Student: The target is the Na+-translocating membrane potential-generating system MpsC domain-containing protein.

Target sequence: MTKGQVEAQISEAISKFEFEHMGRGPERIRTIIFQDMIVIRIKGFLSVSEKSLSQTKEGVELVKRMRTALFENARDLLEETIKSVIDVDIISTYSDVSTRTGEKIIAIVADRDIEKTII

Starting antibody Fv, numbered sequentially along each chain: VH: EVQLVESGGGLVQPGGSLRLSCAASGYDLSEYVTHWVRQAPGKGLEWVGYNYPRIGAINYNEKFKGRFTISSDKSKNTAYLQMNSLRAEDTAVYYCSRHDTETDGLYWGQGTLVTVSS VL: DIQMTQSPSSLSASVGDRVTITCRASQAILIDLAWYQQKPGKAPKLLIYSASNLHTGVPSRFSGSGSGTDFTLTISSLQPEDFATYYCQEQFSKVLTFGQGTKVEIK

Tutor: All the structures and binding outcomes here are computed, with nothing measured.

Student: The first candidate is L:p.Ser50His, in CDR-L2, where the serine's contacts are uncertain. Before I order it, does it hurt predicted binding?

Tutor: Yes, predicted binding suffers. Neither version settles into a reliable pose, so contacts can't explain it. The starting design remains the template.

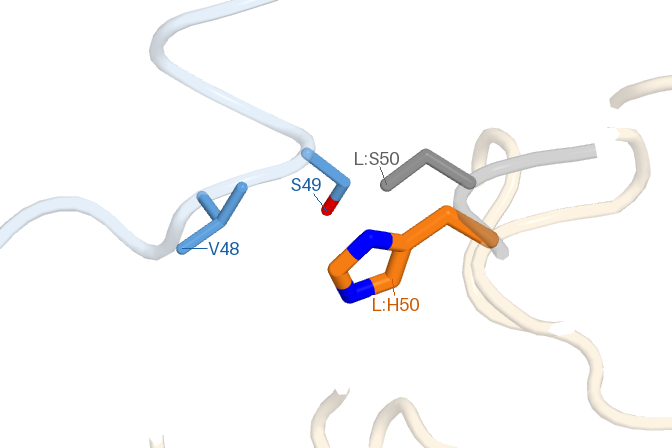
L:p.Ser50His near target Val48 and Ser49, with the old side chain gray, the new one orange and target residues blue. In every panel, a dashed line is a polar contact in that particular model; some don't hold up in repeat predictions, and the text doesn't count them.

Student: With H: for heavy chain, L: for light and bare residues for the target, assess whether H:p.Ile55Val damages binding. This CDR-H2 isoleucine has no dependable contacts either.

Tutor: It doesn't; predicted binding improves. H:Val55 rests against Ser15, Lys16 and Phe19 on a target helix. Perhaps the shorter branched side chain fits more easily there. This becomes the template.

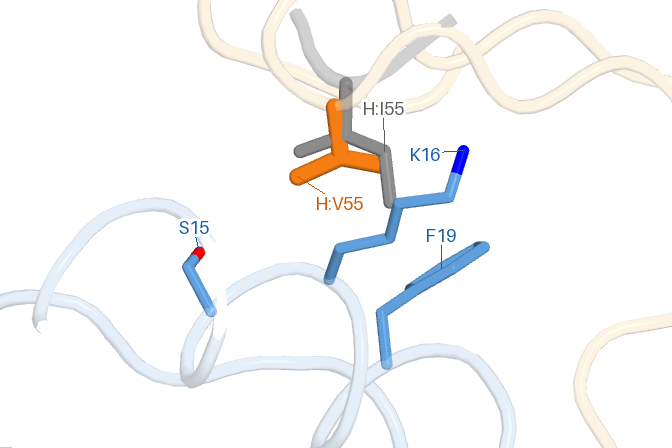
H:p.Ile55Val with target Ser15, Lys16 and Phe19.

Student: H:Ala57 in CDR-H2 touches Phe19, and L:Asp32 in CDR-L1 hydrogen-bonds to Ser49. Is binding preserved, improved or reduced following H:p.Ala57Ser + L:p.Asp32Ser?

Tutor: Greatly improved, by prediction. H:Ser57 keeps Phe19 and hydrogen-bonds to Glu20, while L:Ser32 only grazes Ser49. The H:Gly56 backbone gains a bond to Lys16, and L:Phe92 meets Met66. A hydroxyl suits Glu20's carboxylate, though neither swap can be credited alone. Both enter the template.

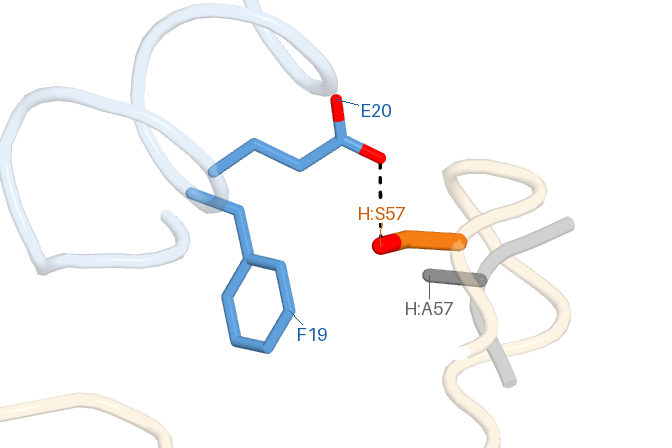
H:p.Ala57Ser with target Phe19 and Glu20.

Student: H:Arg54 in CDR-H2 hydrogen-bonds to the Pro26 backbone. So if I introduce H:p.Arg54Thr, does binding go down?

Tutor: Yes, it is predicted to drop. Threonine makes no lasting contact, and H:Val55 loses Ser15. It is probably too short to reach that target loop, so arginine stays.

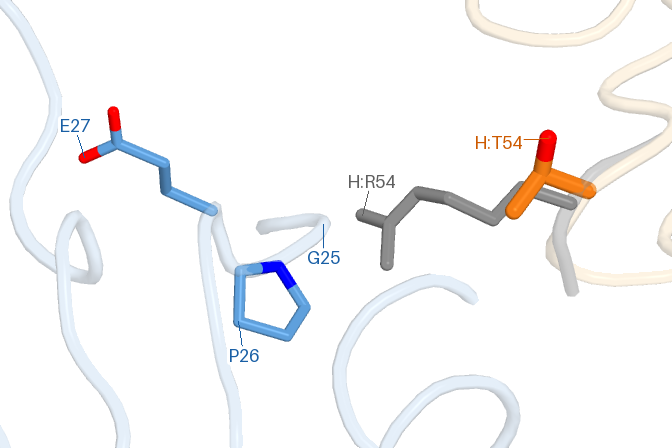
H:p.Arg54Thr with target Gly25, Pro26 and Glu27.

Student: H:Tyr52, also in CDR-H2, lies against Phe19. Before H:p.Tyr52Trp goes on the order sheet, does it hurt binding?

Tutor: Yes, modelled binding suffers. Tryptophan touches Phe19 and Gly25, but H:Arg54 and H:Gly56 lose their hydrogen bonds and H:Val55 leaves Phe19. The larger ring seems to displace its neighbours. The template is unchanged.

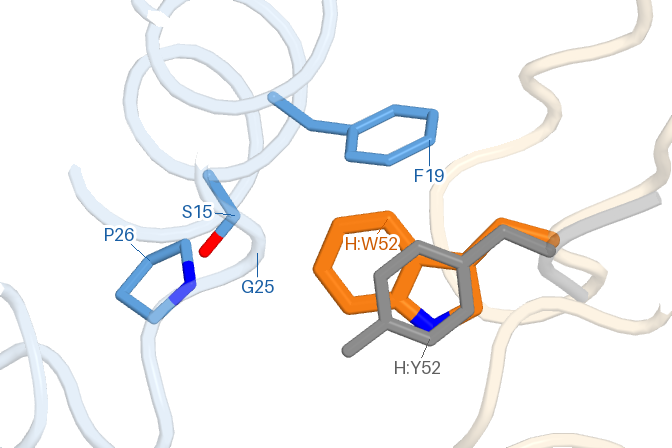
H:p.Tyr52Trp with target Ser15, Phe19, Gly25 and Pro26.

Student: In the same loop, H:Tyr50 and H:Ser57 both touch Phe19, and the serine bonds to Glu20. Assess whether H:p.Tyr50Ile + H:p.Ser57Thr damages binding.

Tutor: It does; predicted binding suffers badly. Both new residues reach Phe19, but Glu20 is lost, as are the hydrogen bonds from H:Arg54 and H:Gly56. Losing the ring or adding threonine's methyl could unseat the loop. Neither swap is kept.

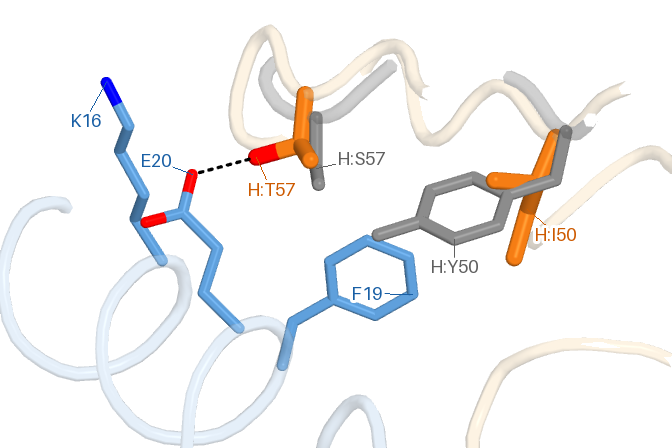
H:p.Tyr50Ile + H:p.Ser57Thr with target Lys16, Phe19 and Glu20.

Student: L:Lys94 in CDR-L3 leans on Phe19. Is binding preserved, improved or reduced following L:p.Lys94Ser?

Tutor: Improved, in the prediction. Serine still meets Phe19, yet H:Gly56 loses its Lys16 bond, H:Ser57 loses Phe19 and L:Leu30 loses Leu62. The contacts don't explain the gain, though removing a positive charge near Arg24 might help. This is the new template.

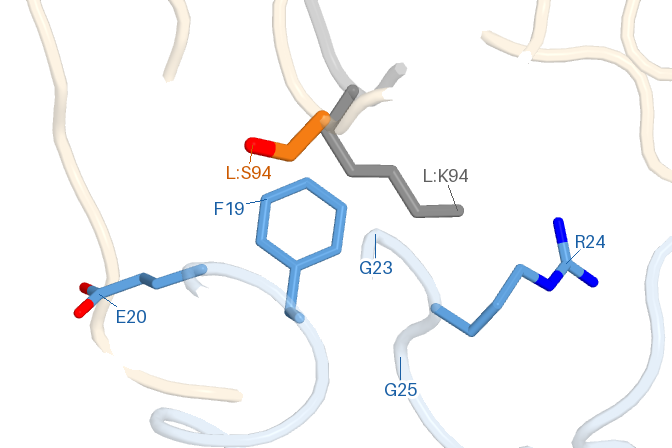
L:p.Lys94Ser with target Phe19, Glu20, Gly23, Arg24 and Gly25.

Student: H:Arg54 bonds to the Pro26 backbone, and H:His99 in CDR-H3 brushes Arg24. So if I introduce H:p.Arg54Lys + H:p.His99Lys, does binding go down?

Tutor: No, it is predicted to go up. H:Lys54 bonds to the backbones of both Pro26 and Glu27, H:Lys99 has no persistent contact, and L:Leu30 regains Leu62. An amine on a long, flexible arm plausibly suits those backbone carbonyls, but the swaps aren't separated. Both join the template.

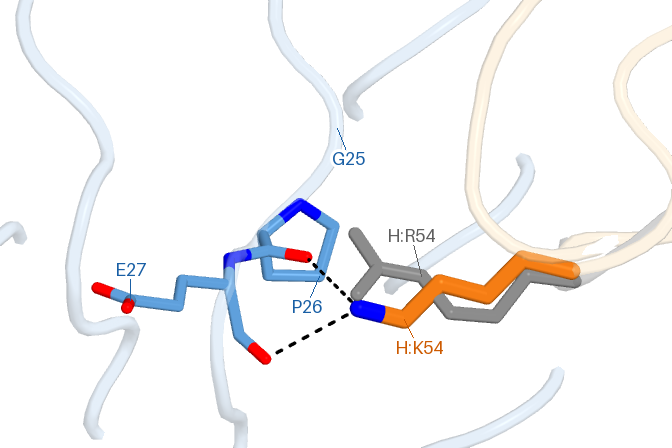
H:p.Arg54Lys with target Gly25, Pro26 and Glu27.

Student: H:Val33 in CDR-H1 touches Phe19, and L:Ile31 in CDR-L1 covers Ser49 and Leu53. Before I order H:p.Val33Asn + L:p.Ile31Pro, does it hurt binding?

Tutor: Yes, predicted binding falls sharply. Asparagine merely skims Pro26, and proline skims Ser49. L:Ser32 gains a bond to Ser49, but H:Lys54 loses its Pro26 bond, L:Leu30 loses Val63, and H:Lys99 comes near the like-charged Arg24. Giving up nonpolar contact on both chains probably costs most. The template stands.

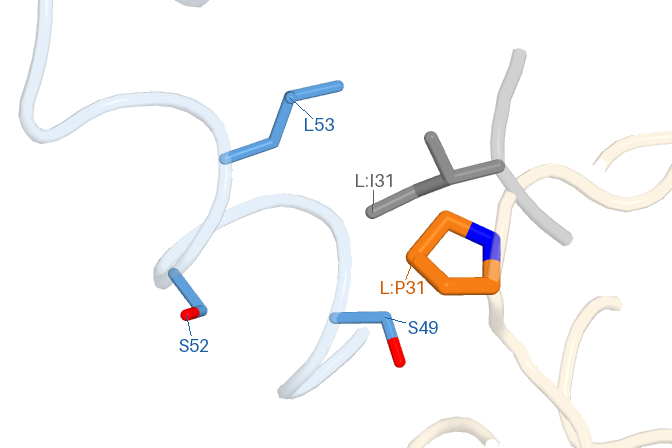
L:p.Ile31Pro with target Ser49, Ser52 and Leu53.

Student: H:Lys54 holds the Pro26 and Glu27 backbones, while H:Val55 meets Ser15, Lys16 and Phe19. Assess whether H:p.Lys54Gln + H:p.Val55Pro damages binding.

Tutor: It does; computed binding suffers. Glutamine finds no stable partner, and proline keeps only Lys16. Together with the threonine result, this suggests H:54 needs length and positive charge, although proline may share the blame. Neither carries forward.

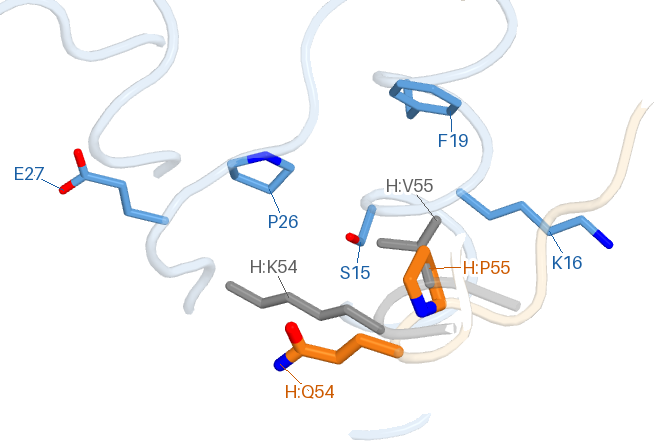
H:p.Lys54Gln + H:p.Val55Pro with target Ser15, Lys16, Phe19, Pro26 and Glu27.

Student: L:Leu30 in CDR-L1 nestles among Leu53, Leu62, Val63 and Met66, and L:Ser93 in CDR-L3 grazes Gly23. Is binding preserved, improved or reduced following L:p.Leu30Ile + L:p.Ser93Gln?

Tutor: Reduced, by prediction. Isoleucine retains only Leu62 and Met66, and glutamine still just grazes Gly23. Branching nearer the backbone may fill this hydrophobic patch less well, though the pairing leaves that uncertain. The template stays.

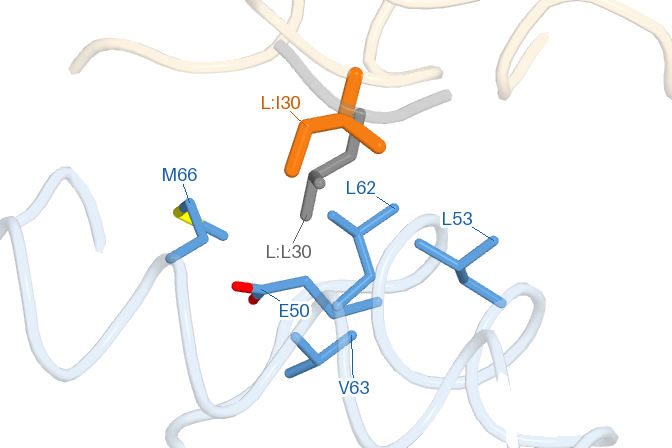
L:p.Leu30Ile with target Glu50, Leu53, Leu62, Val63 and Met66.

Student: L:Ile31 sits against Ser49 and Leu53. So if I introduce L:p.Ile31Leu, does binding go down?

Tutor: Yes, modelled binding drops. Leucine keeps Leu53 but loses Ser49, and L:Leu30 slips off Leu62. These side chains are isomers, so shape is the likely cause. Isoleucine stays.

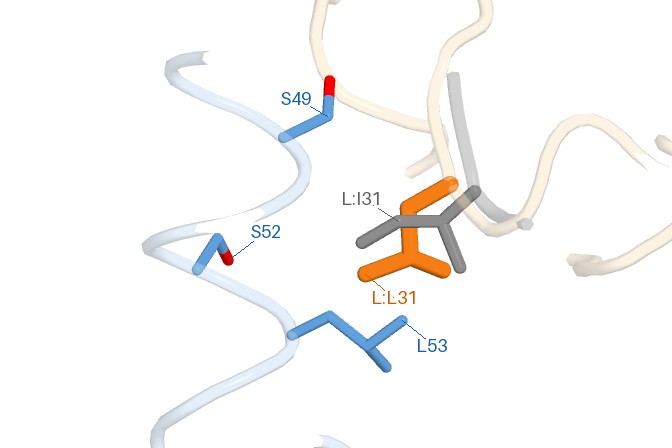
L:p.Ile31Leu with target Ser49, Ser52 and Leu53.

Student: H:Tyr50 and H:Tyr52 both press against Phe19. Before I order H:p.Tyr50Met + H:p.Tyr52Arg, does it hurt binding?

Tutor: Yes, predicted binding suffers heavily. Both replacements touch Phe19, but the pose shifts. H:Val55 picks up Pro26 and H:Asn59 picks up Phe19, while H:Val33 loses Phe19. H:Lys54 gives up both backbone bonds and lands near the positive Arg28. The tyrosine rings probably position the antibody in a way flexible chains cannot, and both stay.

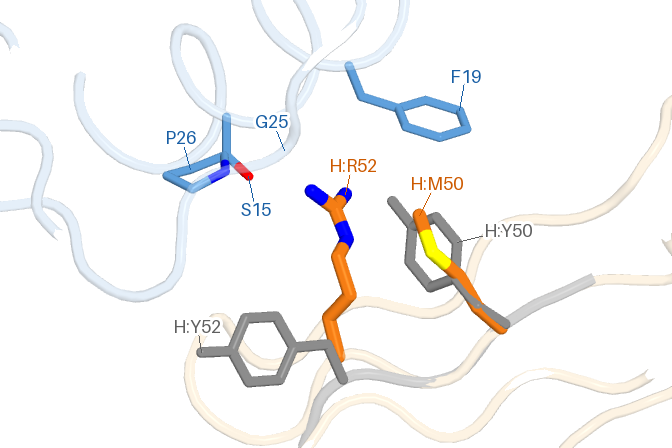
H:p.Tyr50Met + H:p.Tyr52Arg with target Ser15, Phe19, Gly25 and Pro26, the old binder overlaid on the new pose.

Student: L:Ser32 lightly touches Ser49, and the framework residue L:Tyr49 rests on Val48. Assess whether L:p.Ser32Ala + L:p.Tyr49Leu damages binding.

Tutor: It does; binding is expected to suffer. Alanine brushes Ser49 much as serine does, but leucine has no consistent contact. Lost cover over Val48 is the likelier cause, though it isn't isolated. The template is retained.

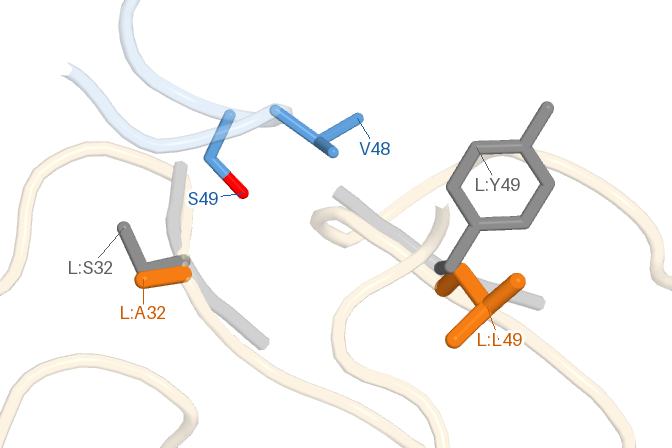
L:p.Ser32Ala + L:p.Tyr49Leu with target Val48 and Ser49.

Student: L:Ile31 contacts Ser49 and Leu53, and L:Ser94 contacts Phe19. Is binding preserved, improved or reduced following L:p.Ile31Ser + L:p.Ser94Gly?

Tutor: Reduced, in the model. L:Ser31 only skims Ser49 and Leu53, and L:Gly94 skims Phe19 and Gly23. Both appear too small to maintain the packing, and either could be responsible. Neither is adopted.

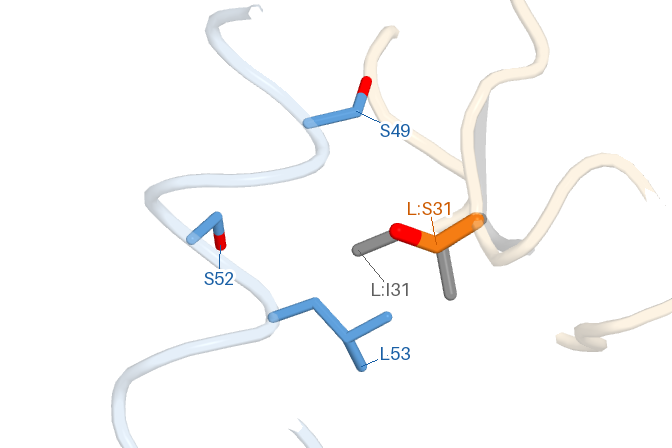
L:p.Ile31Ser with target Ser49, Ser52 and Leu53.

Student: H:Thr103 in CDR-H3 makes faint contact with Val48. So if I introduce H:p.Thr103Ile, does binding go down?

Tutor: Yes, it is predicted to drop, so threonine stays. Isoleucine's contact with Val48 is just as faint, which leaves the decline unexplained.

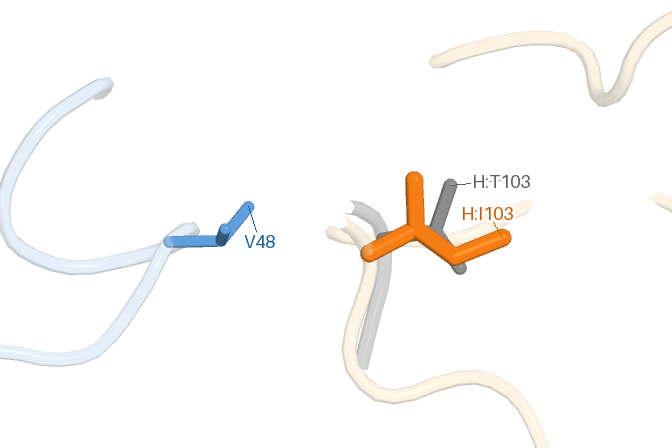
H:p.Thr103Ile with target Val48.

Student: Which design is best overall?

Tutor: The template carrying H:p.Arg54Lys + H:p.Ile55Val + H:p.Ala57Ser + H:p.His99Lys + L:p.Asp32Ser + L:p.Lys94Ser. It has a confident modelled interface and is predicted to bind far better than the start.

Its sequence is: VH: EVQLVESGGGLVQPGGSLRLSCAASGYDLSEYVTHWVRQAPGKGLEWVGYNYPKVGSINYNEKFKGRFTISSDKSKNTAYLQMNSLRAEDTAVYYCSRKDTETDGLYWGQGTLVTVSS VL: DIQMTQSPSSLSASVGDRVTITCRASQAILISLAWYQQKPGKAPKLLIYSASNLHTGVPSRFSGSGSGTDFTLTISSLQPEDFATYYCQEQFSSVLTFGQGTKVEIK

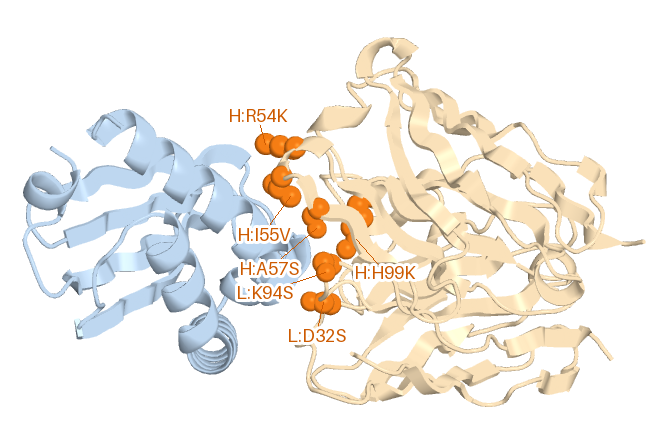
The whole final complex, with the target pale blue, the binder pale orange and side chains that differ from the start as orange spheres.

Student: What does this target want from a binder?

Tutor: The predictions favor enclosing Phe19 with aromatic H:Tyr50 and H:Tyr52, compact nonpolar H:Val33 and H:Val55, and small H:Ser57 and L:Ser94. Around that core, they favor a hydroxyl at H:57 for Glu20 and a long, positive side chain at H:54 for the Pro26 and Glu27 backbones. H:Asp104 forms a salt bridge with Arg24, though no candidate varies it.

On the light chain, they favor closely matched hydrophobic shapes: L:Leu30 among Leu53, Leu62, Val63 and Met66, L:Ile31 across Ser49 and Leu53, and L:Tyr49 over Val48. L:Phe92, also never varied, covers Met66 and Leu70, and L:Ser50 hydrogen-bonds to Ser49.

They disfavor replacing the tyrosines, putting neutral residues at H:54, and shrinking or reshaping the side chains at L:30 and L:31, although several of these lessons rest on paired swaps. Extra bulk is no shortcut either: histidine at L:50, tryptophan at H:52 and isoleucine at H:103 each lower predicted binding.